A phenylalanine, grouped with other aromatic side chains, marks one end of a long helical site on the target, a syntaxin N-terminal domain-containing protein from Perkinsus.

Target sequence: MMNNDDDDIDGVRKMIDEAVMLTSSAQRDVTQFKEYVSNAPTPQDAMNRQQMLNKFTNNVSNVAKQLEDVIKRYANIKKNTTGKNDWIQYGKDEVIIIIIDIIS

The starting design, a 68-residue minibinder: MTKKELIKRAKRVLNYVKIAKAMIVLYLAGEPDLPEEIIKENGNKSLDEIIEEQSEMYKENLKELKEE

Predicted complex (target, then binder):
Amino acid sequence: MMNNDDDDIDGVRKMIDEAVMLTSSAQRDVTQFKEYVSNAPTPQDAMNRQQMLNKFTNNVSNVAKQLEDVIKRYANIKKNTTGKNDWIQYGKDEVIIIIIDIIS
Amino acid sequence: MTKKELIKRAKRVLNYVKIAKAMIVLYLAGEPDLPEEIIKENGNKSLDEIIEEQSEMYKENLKELKEE
């Protein structure tokens, strides 16, 4: 039984699915953090919150770009074994939307 | 890219996402429902310590962005 080769690739798909879900959730949290910055009671709080928002925004953007690269490379491997995967295309589109929203 | 390299990169990205999400949640709420793995790893760390770890990952990620 050669479980490791097939399980490793199936494991990549599961990790991608989880990462896409978490990245989308993190982007929603960044959006909520923007409200938190807007609601700062003092200029000092606003400045501190803005610095944290910048760090979170950059961090989520970097992760989303790395996730996009992983999805592209996974899709190429699946193409070599034939068959298109609608699930992987959906995940790629969602990550692209997240990146565009962050850069805006 | 080899299958082995892909698996390693996928694990790294997933860990980065978990940490990125945990940082926001910890900052906003103080009592978040974090993934159990993150709770174990970050249960005794201060917010400043977690930010320092994220800063190291951010620097590494920024180098990749500048290649673009």
């Amino acid at each position: 039984m050669m479980n490791n080769d097939d399980d490793d690739i199936d494991g990549v798909r599961k990790m991608i699915d989880e990462a896409v879900m978490l990245t989308s959730s993190a982007q929603r949290d960044v959006t909520q953090f923007k409200e938190y910055v807007s609601n700062a009671p003092t200029p000092q709080d606003a400045m501190n919150r803005q610095q944290m928002l910048n760090k979170f925004t950059n961090n989520v953007s970097n992760v989303a770009k790395q996730l996009e690269d992983v999805i592209k490379r996974y899709a190429n491997i699946k193409k070599n074994t034939t068959g298109k995967n609608d699930w992987i295309q959906y995940g790629k589109d969602e990550v692209i939307i997240i990146i565009i929203d962050i850069i805006s | 890219m080899t299958k082995k390299e892909l698996i390693k990169r996928a694990k790294r990205v997933l860990n980065y996402v978990k940490i990125a999400k945990a940082m926001i949640v910890l900052y906003l709420a103080g009592e978040p429902d974090l993934p159990e793995e993150i709770i174990k790893e970050n249960g005794n760390k201060s917010l400043d310590e977690i930010i320092e770890e994220q800063s190291e990952m951010y620097k590494e990620n920024l180098k990749e962005l500048k290649e673009e």

That phenylalanine is the target's F33, and the binder lays its first helix along the site from there to the target's I77. Every structure and binding outcome described here is a computed prediction, not a measurement. Each variant is made from the best design so far, called the parent. Target residues are identified as such, and all others are the binder's.

## Variant 1: K11V, K21Y and N61L

K11 rests on the target's M15, and N61 hydrogen-bonds to its Q66. K21 lies over the target's A26, with a hydrogen bond to S25 and a salt bridge to D29. Is a colleague right to expect these replacements to weaken binding?

Yes, predicted binding is far weaker, and the parent stays. The model cannot place this binder reliably. Losing the polar links may be costly, but no single replacement can be blamed.

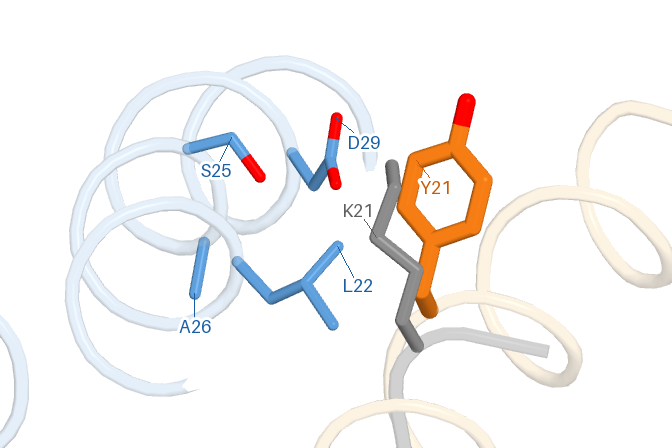
K21Y beside the target's L22, S25, A26 and D29, with the old side chain gray, the new one orange and target residues blue. Throughout, dashed lines are the polar contacts of just the one model drawn; the text goes by what most predictions agree on, which may be fewer bonds.

## Variant 2: L28F

L28, at the end of the first helix, touches the target's F33 and Y36. True or false: L28F is predicted to bind less tightly than the parent.

False; it is predicted to bind more tightly and becomes the parent. F28 meets the target's D29 and F33, while I24 gains contact with the target's A26. A broad ring probably suits this aromatic patch.

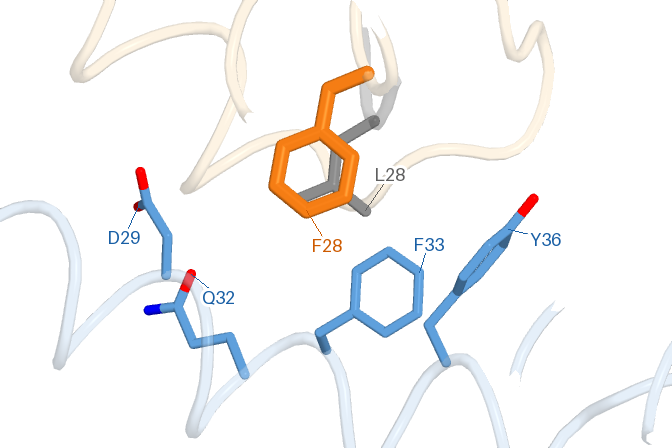
L28F with the target's D29, Q32, F33 and Y36.

## Variant 3: Y16K, E31L and D33N

Y16 leans on the target's Q66. In the loop after the first helix, E31 hydrogen-bonds to the target's Y36 and D33 grazes it. Is this variant likely to gain or lose affinity?

A gain is predicted, and all three replacements carry forward. K16 hydrogen-bonds to the target's Q66, L31 lies against its Y36, and N33 makes no lasting contact. P35, E37 and E41 also engage the target's Q32, R28 and S25, respectively. The credit cannot be divided.

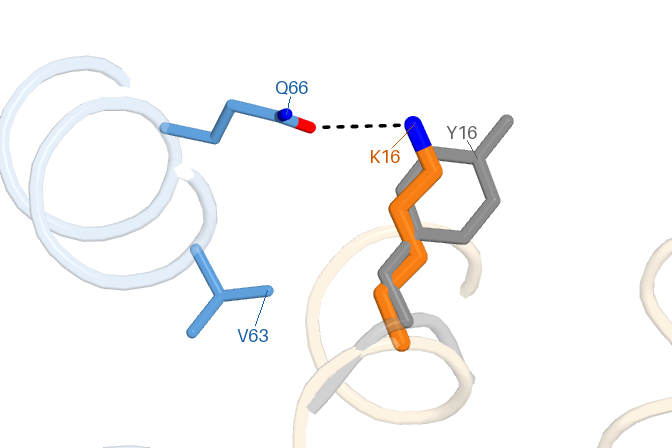
Y16K with the target's V63 and Q66.

## Variant 4: V17N

V17, midway along the first helix, nestles among the target's L22, T23 and V63. Is V17N predicted to bind better, worse or the same?

Far worse in the model, so it is dropped. N17 keeps similar neighbors and hydrogen-bonds to the target's T23, while E37 loses its salt bridge to the target's R28. One hydrogen bond probably cannot repay burying an amide in mostly nonpolar surroundings.

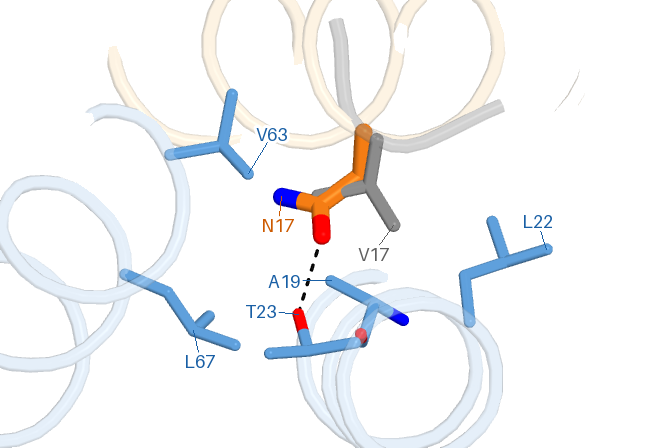
V17N with the target's A19, L22, T23, V63 and L67.

## Variant 5: L6F, V17T and E41T

L6 sits among the target's V12, V70, R73, Y74 and I77, and V17 against its L22, T23 and V63. E41, on the second helix, bonds to the target's S25 and R28, close to the like charge of D29. Does this variant outperform the parent in predicted binding?

No, it underperforms badly and is discarded. No dependable arrangement emerges. A polar group at 17 is suspect after V17N, though the other replacements may contribute.

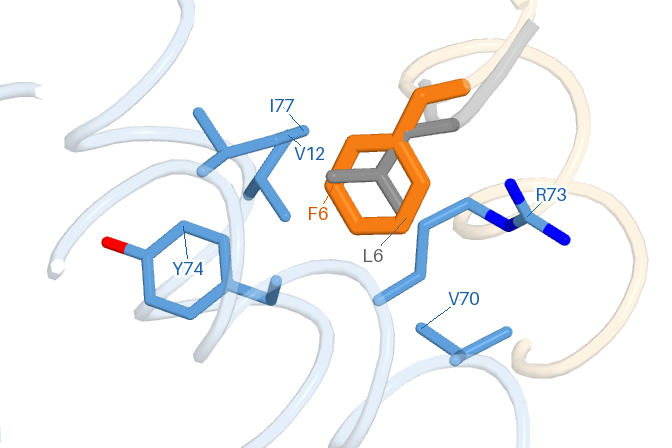
L6F with the target's V12, V70, R73, Y74 and I77.

## Variant 6: K18Q

K18, on the first helix, forms a salt bridge with the target's E18 and touches its L22. Would a colleague be right to expect poorer binding from K18Q?

No, predicted binding is comparable, and the parent stays. Q18 gives up the salt bridge but still touches the target's L22, suggesting that this charge pair adds little.

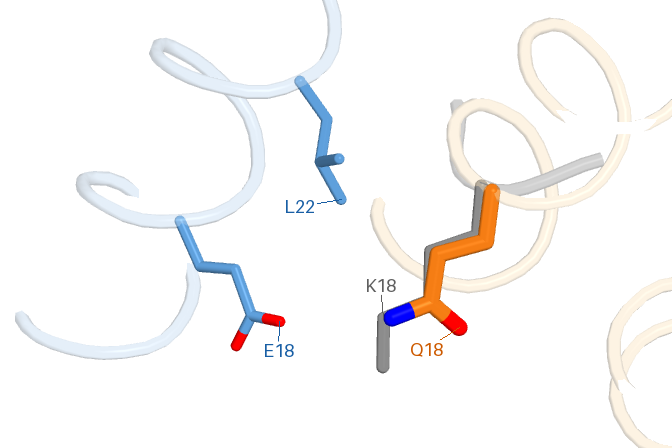
K18Q with the target's E18 and L22.

## Variant 7: K11Y

K11, on the first helix, lies against the target's M15. True or false: the model has K11Y binding less tightly.

True, it is predicted to bind less tightly, and lysine stays. Y11 touches the same methionine, while the distant I38 loses contact with the target's D29. The contacts do not clearly explain the decline.

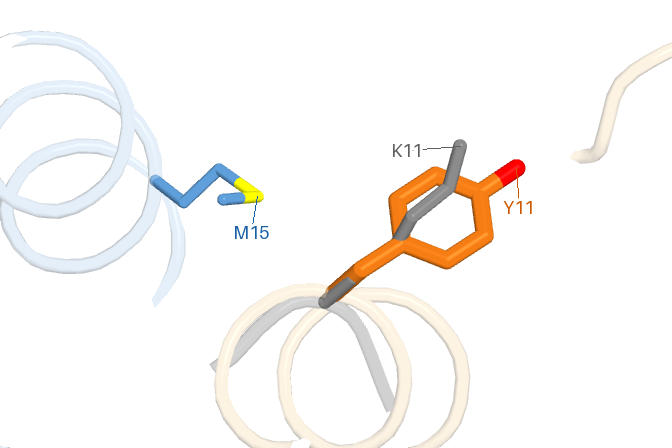
K11Y with the target's M15.

## Variant 8: A10L, F28M and P35L

A10, on the first helix, only brushes the target's V12, M15 and V70. F28 meets the target's F33, and P35 in the loop meets its Q32. Should we expect affinity to rise or fall?

It is predicted to fall, so none is kept. L10 reaches the target's M15, I16 and V70, M28 spans its Q32, F33 and Y36, and L35 has no stable partner. L6, I7 and V17 each lose contact with part of the site. The bulkier L10 may push the helix away, but its effect is not isolated.

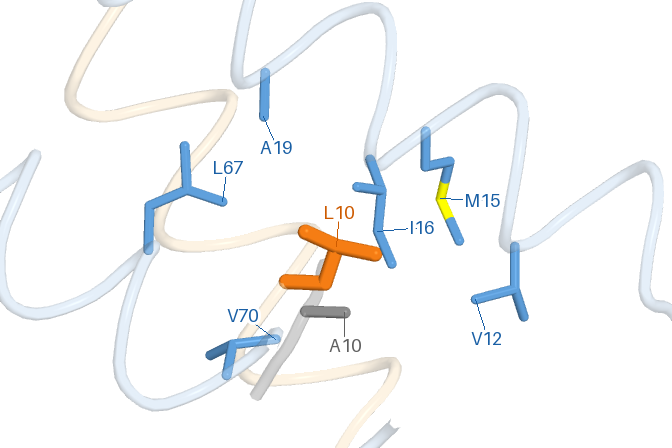
A10L with the target's V12, M15, I16, A19, L67 and V70.

## Variant 9: L6V

L6, early in the first helix, contacts the target's V12, V70, R73, Y74 and I77. Is predicted binding better, worse or unchanged with L6V?

Worse in the model, and leucine stays. V6 still touches the target's R73, Y74 and I77 but no longer reaches V12 or V70. The shorter side chain probably leaves this hydrophobic pocket partly empty.

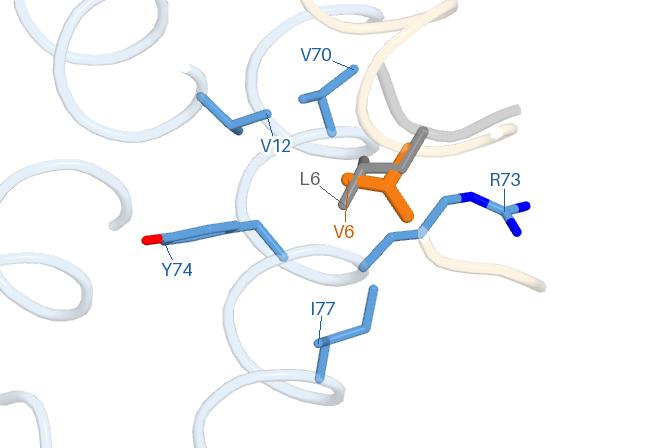
L6V with the target's V12, V70, R73, Y74 and I77.

## Variant 10: L14K

L14, on the first helix, covers the target's M15, E18 and A19. Is L14K expected to outperform the parent?

No, it underperforms in the prediction and is set aside. K14 forms a salt bridge with the target's E18, but K18 loses its own, and contact with the target's A19 disappears. The variant seems to give up nonpolar packing merely to relocate a charge pair.

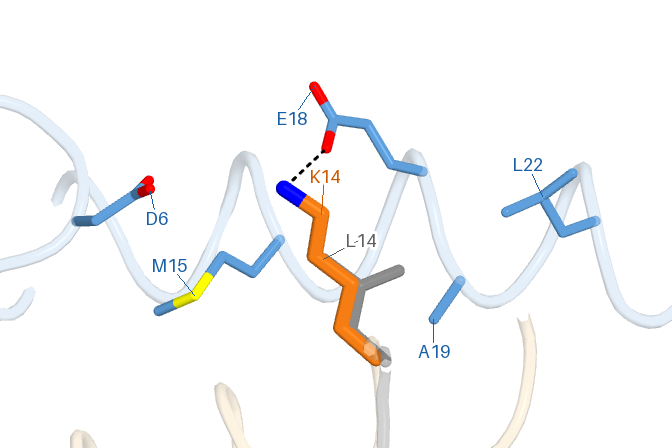
L14K with the target's D6, M15, E18, A19 and L22.

## Variant 11: K16M

K16, on the first helix, hydrogen-bonds to the target's Q66. A colleague thinks K16M will bind more poorly; does the model agree?

Yes, predicted binding weakens, and K16 stays. M16 only skims the target's V63 and Q66. I51 and Y58 gain contacts, while P35, E37 and I38 lose some. Methionine cannot donate a side-chain hydrogen bond, which likely matters here.

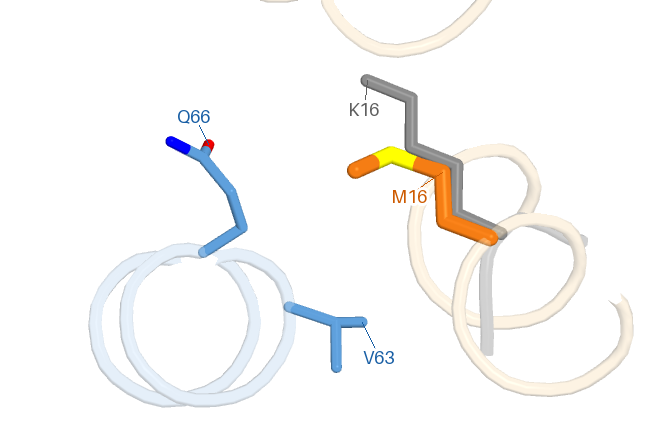
K16M with the target's V63 and Q66.

## Variant 12: I39K

I39, on the second helix, has no persistent contact with the target. True or false: I39K lowers predicted affinity.

False; predicted affinity rises, and this becomes the parent. K39 makes no lasting contact either, so the contacts do not explain the gain. Lysine may simply suit the binder's own surface better.

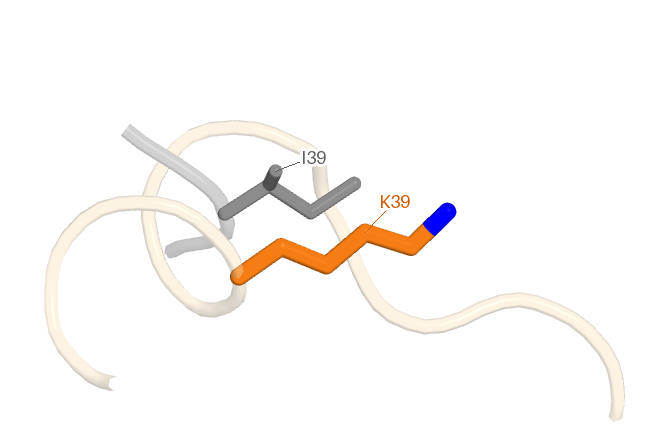
I39K, with no target residue near enough to be drawn.

## Variant 13: R9L

R9, on the first helix, forms a salt bridge with the target's D69 but lies near its positively charged R73. Is R9L likely to gain or lose affinity?

Likely neither; predicted affinity holds, and the parent stays. L9 and V13 both settle against the target's V70. New packing and relief from repulsion may offset the lost salt bridge.

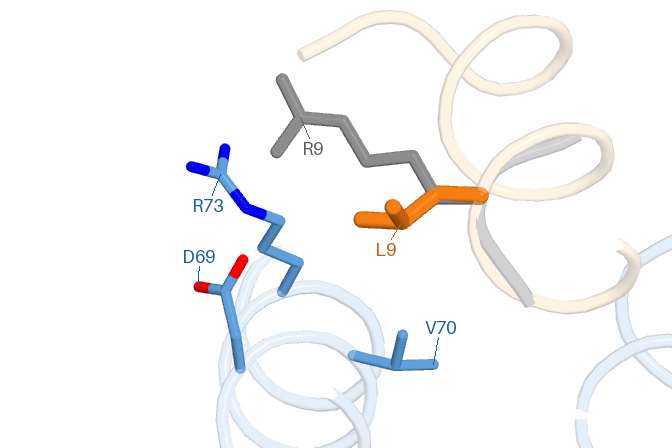
R9L with the target's D69, V70 and R73.

## Variant 14: L6Y, M23R and F28N

Along the first helix, L6 touches the target's V12, R73, Y74 and I77, M23 its F56, and F28 its Q32 and F33. Does this variant come out better, worse or the same?

Predicted binding is far worse, and the variant is dropped. Its position on the target is too uncertain to read contacts from. Each replacement brings a polar or charged group to a hydrophobic contact, so any of them could contribute.

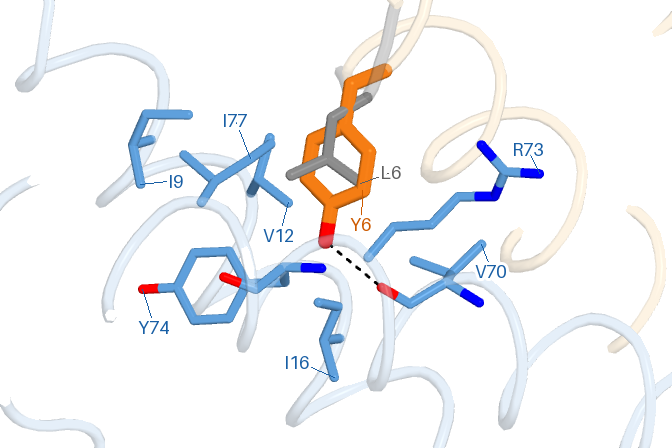
L6Y with the target's I9, V12, I16, V70, R73, Y74 and I77.

## Variant 15: M23I

M23, late in the first helix, rests on the target's F56. Does M23I outperform the parent in the model?

No, their predicted binding is alike, and methionine stays. I23 keeps the contact, although Y27 loses touch with the target's Y36. Either nonpolar side chain appears adequate.

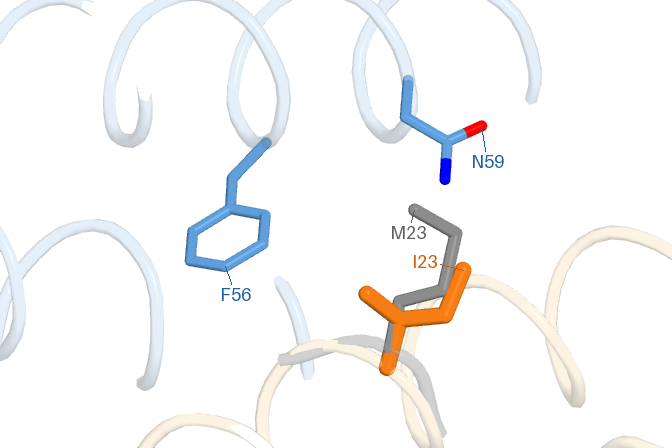
M23I with the target's F56 and N59.

## Variant 16: V17Y

V17 sits among the target's A19, L22, T23 and V63. Is a colleague justified in expecting V17Y to bind more poorly?

Yes, predicted binding is far poorer, and valine stays. Y17 extends to the target's A64 and L67, hydrogen-bonding to T23 and the backbone of A64. Despite these additions, the large ring and its hydroxyl probably fit badly in a small, mostly nonpolar pocket.

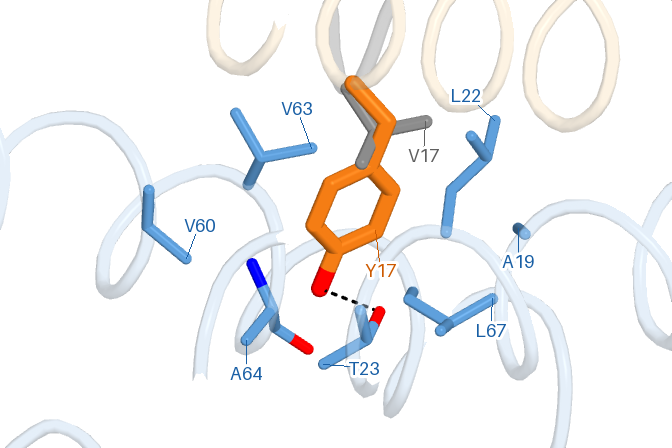
V17Y with the target's A19, L22, T23, V60, V63, A64 and L67.

## Variant 17: Y27F

Y27, near the end of the first helix, lies among the target's F33, Y36, M52 and F56. True or false: Y27F is expected to bind less tightly.

False; predicted binding is roughly equal, and the parent stays. F27 keeps the same partners, suggesting that the hydroxyl adds little to what the ring provides.

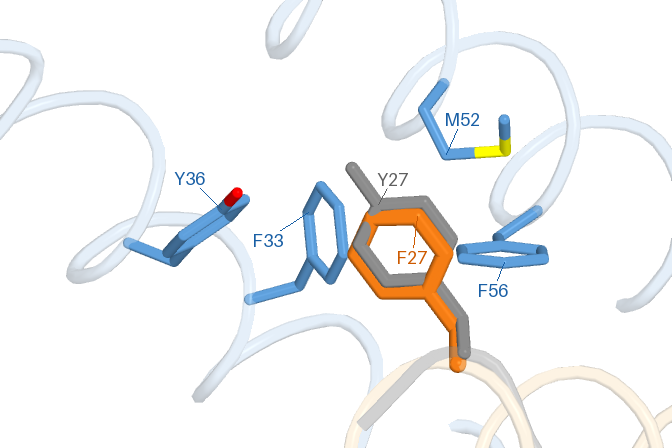
Y27F with the target's F33, Y36, M52 and F56.

## Variant 18: I7W, P35W and I38H

I7 on the first helix touches the target's V12, P35 in the loop its Q32, and I38 on the second helix its D29. Would affinity be expected to rise or fall?

A large fall is predicted, so none is kept. W7 spreads over the target's D8, G11, V12 and M15, W35 finds no steady partner, and H38 hydrogen-bonds to the target's D29. K18, Y27 and F28 each lose some contact. Added bulk may shift the binder, but the cause is not isolated.

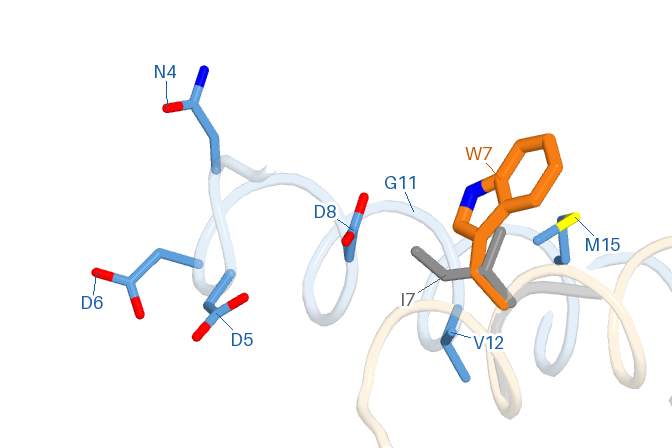
I7W with the target's N4, D5, D6, D8, G11, V12 and M15.

## Variant 19: R9L, L14F and K18R

On the first helix, R9 pairs with the target's D69, L14 covers its M15, E18 and A19, and K18 pairs with its E18 while touching L22. Is predicted binding better, worse or the same with these replacements?

Far worse in the model, and the parent stays. L9 meets the target's V70 and F14 keeps leucine's partners, but R18 loses the salt bridge and hardly reaches the target's L22. R9L alone made little difference, so suspicion falls on L14F, K18R or the combination.

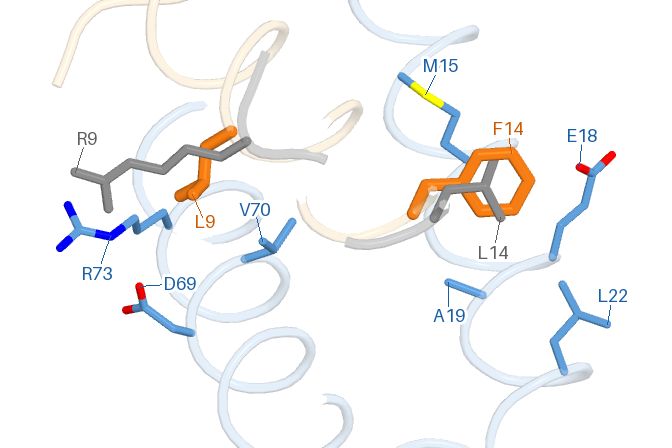
L14F and R9L with the target's M15, E18, A19, L22, D69, V70 and R73.

## What the target wants

The best design is variant 12, which carries Y16K, L28F, E31L, D33N and I39K. It is predicted to bind far better than the starting design, with a confidently modelled interface.

Its sequence: MTKKELIKRAKRVLNKVKIAKAMIVLYFAGLPNLPEEIKKENGNKSLDEIIEEQSEMYKENLKELKEE

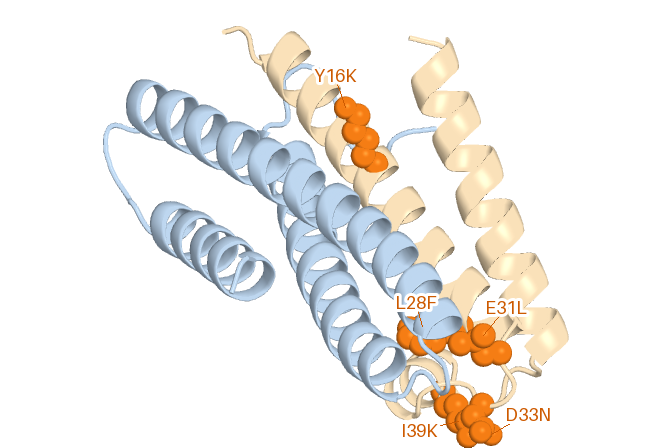
The final complex, with the target pale blue, the binder pale orange and side chains that differ from the start as orange spheres.

The predictions favor a helix with well-fitted nonpolar side chains along the site. L6 fills the pocket by the target's V12, Y74 and I77, L14 covers its M15 and A19, and a small valine at 17 fits between its L22 and V63. At the target's aromatic patch, they favor phenylalanine over leucine at 28, and accept tyrosine or phenylalanine at 27 and methionine or isoleucine at 23.

Among the charged residues, the predictions favor lysine over methionine at 16, facing the target's Q66, over tyrosine at 11, and over isoleucine at 39, away from the interface. K21 links to the target's S25 and D29 in the best design, though it is never tested alone. The salt bridges from 9 and 18 each appear dispensable.

The predictions disfavor shortening L6, putting a charge at 14, and placing a polar or bulky side chain at 17. On this target, extra contacts or hydrogen bonds do not appear to make up for a poor fit.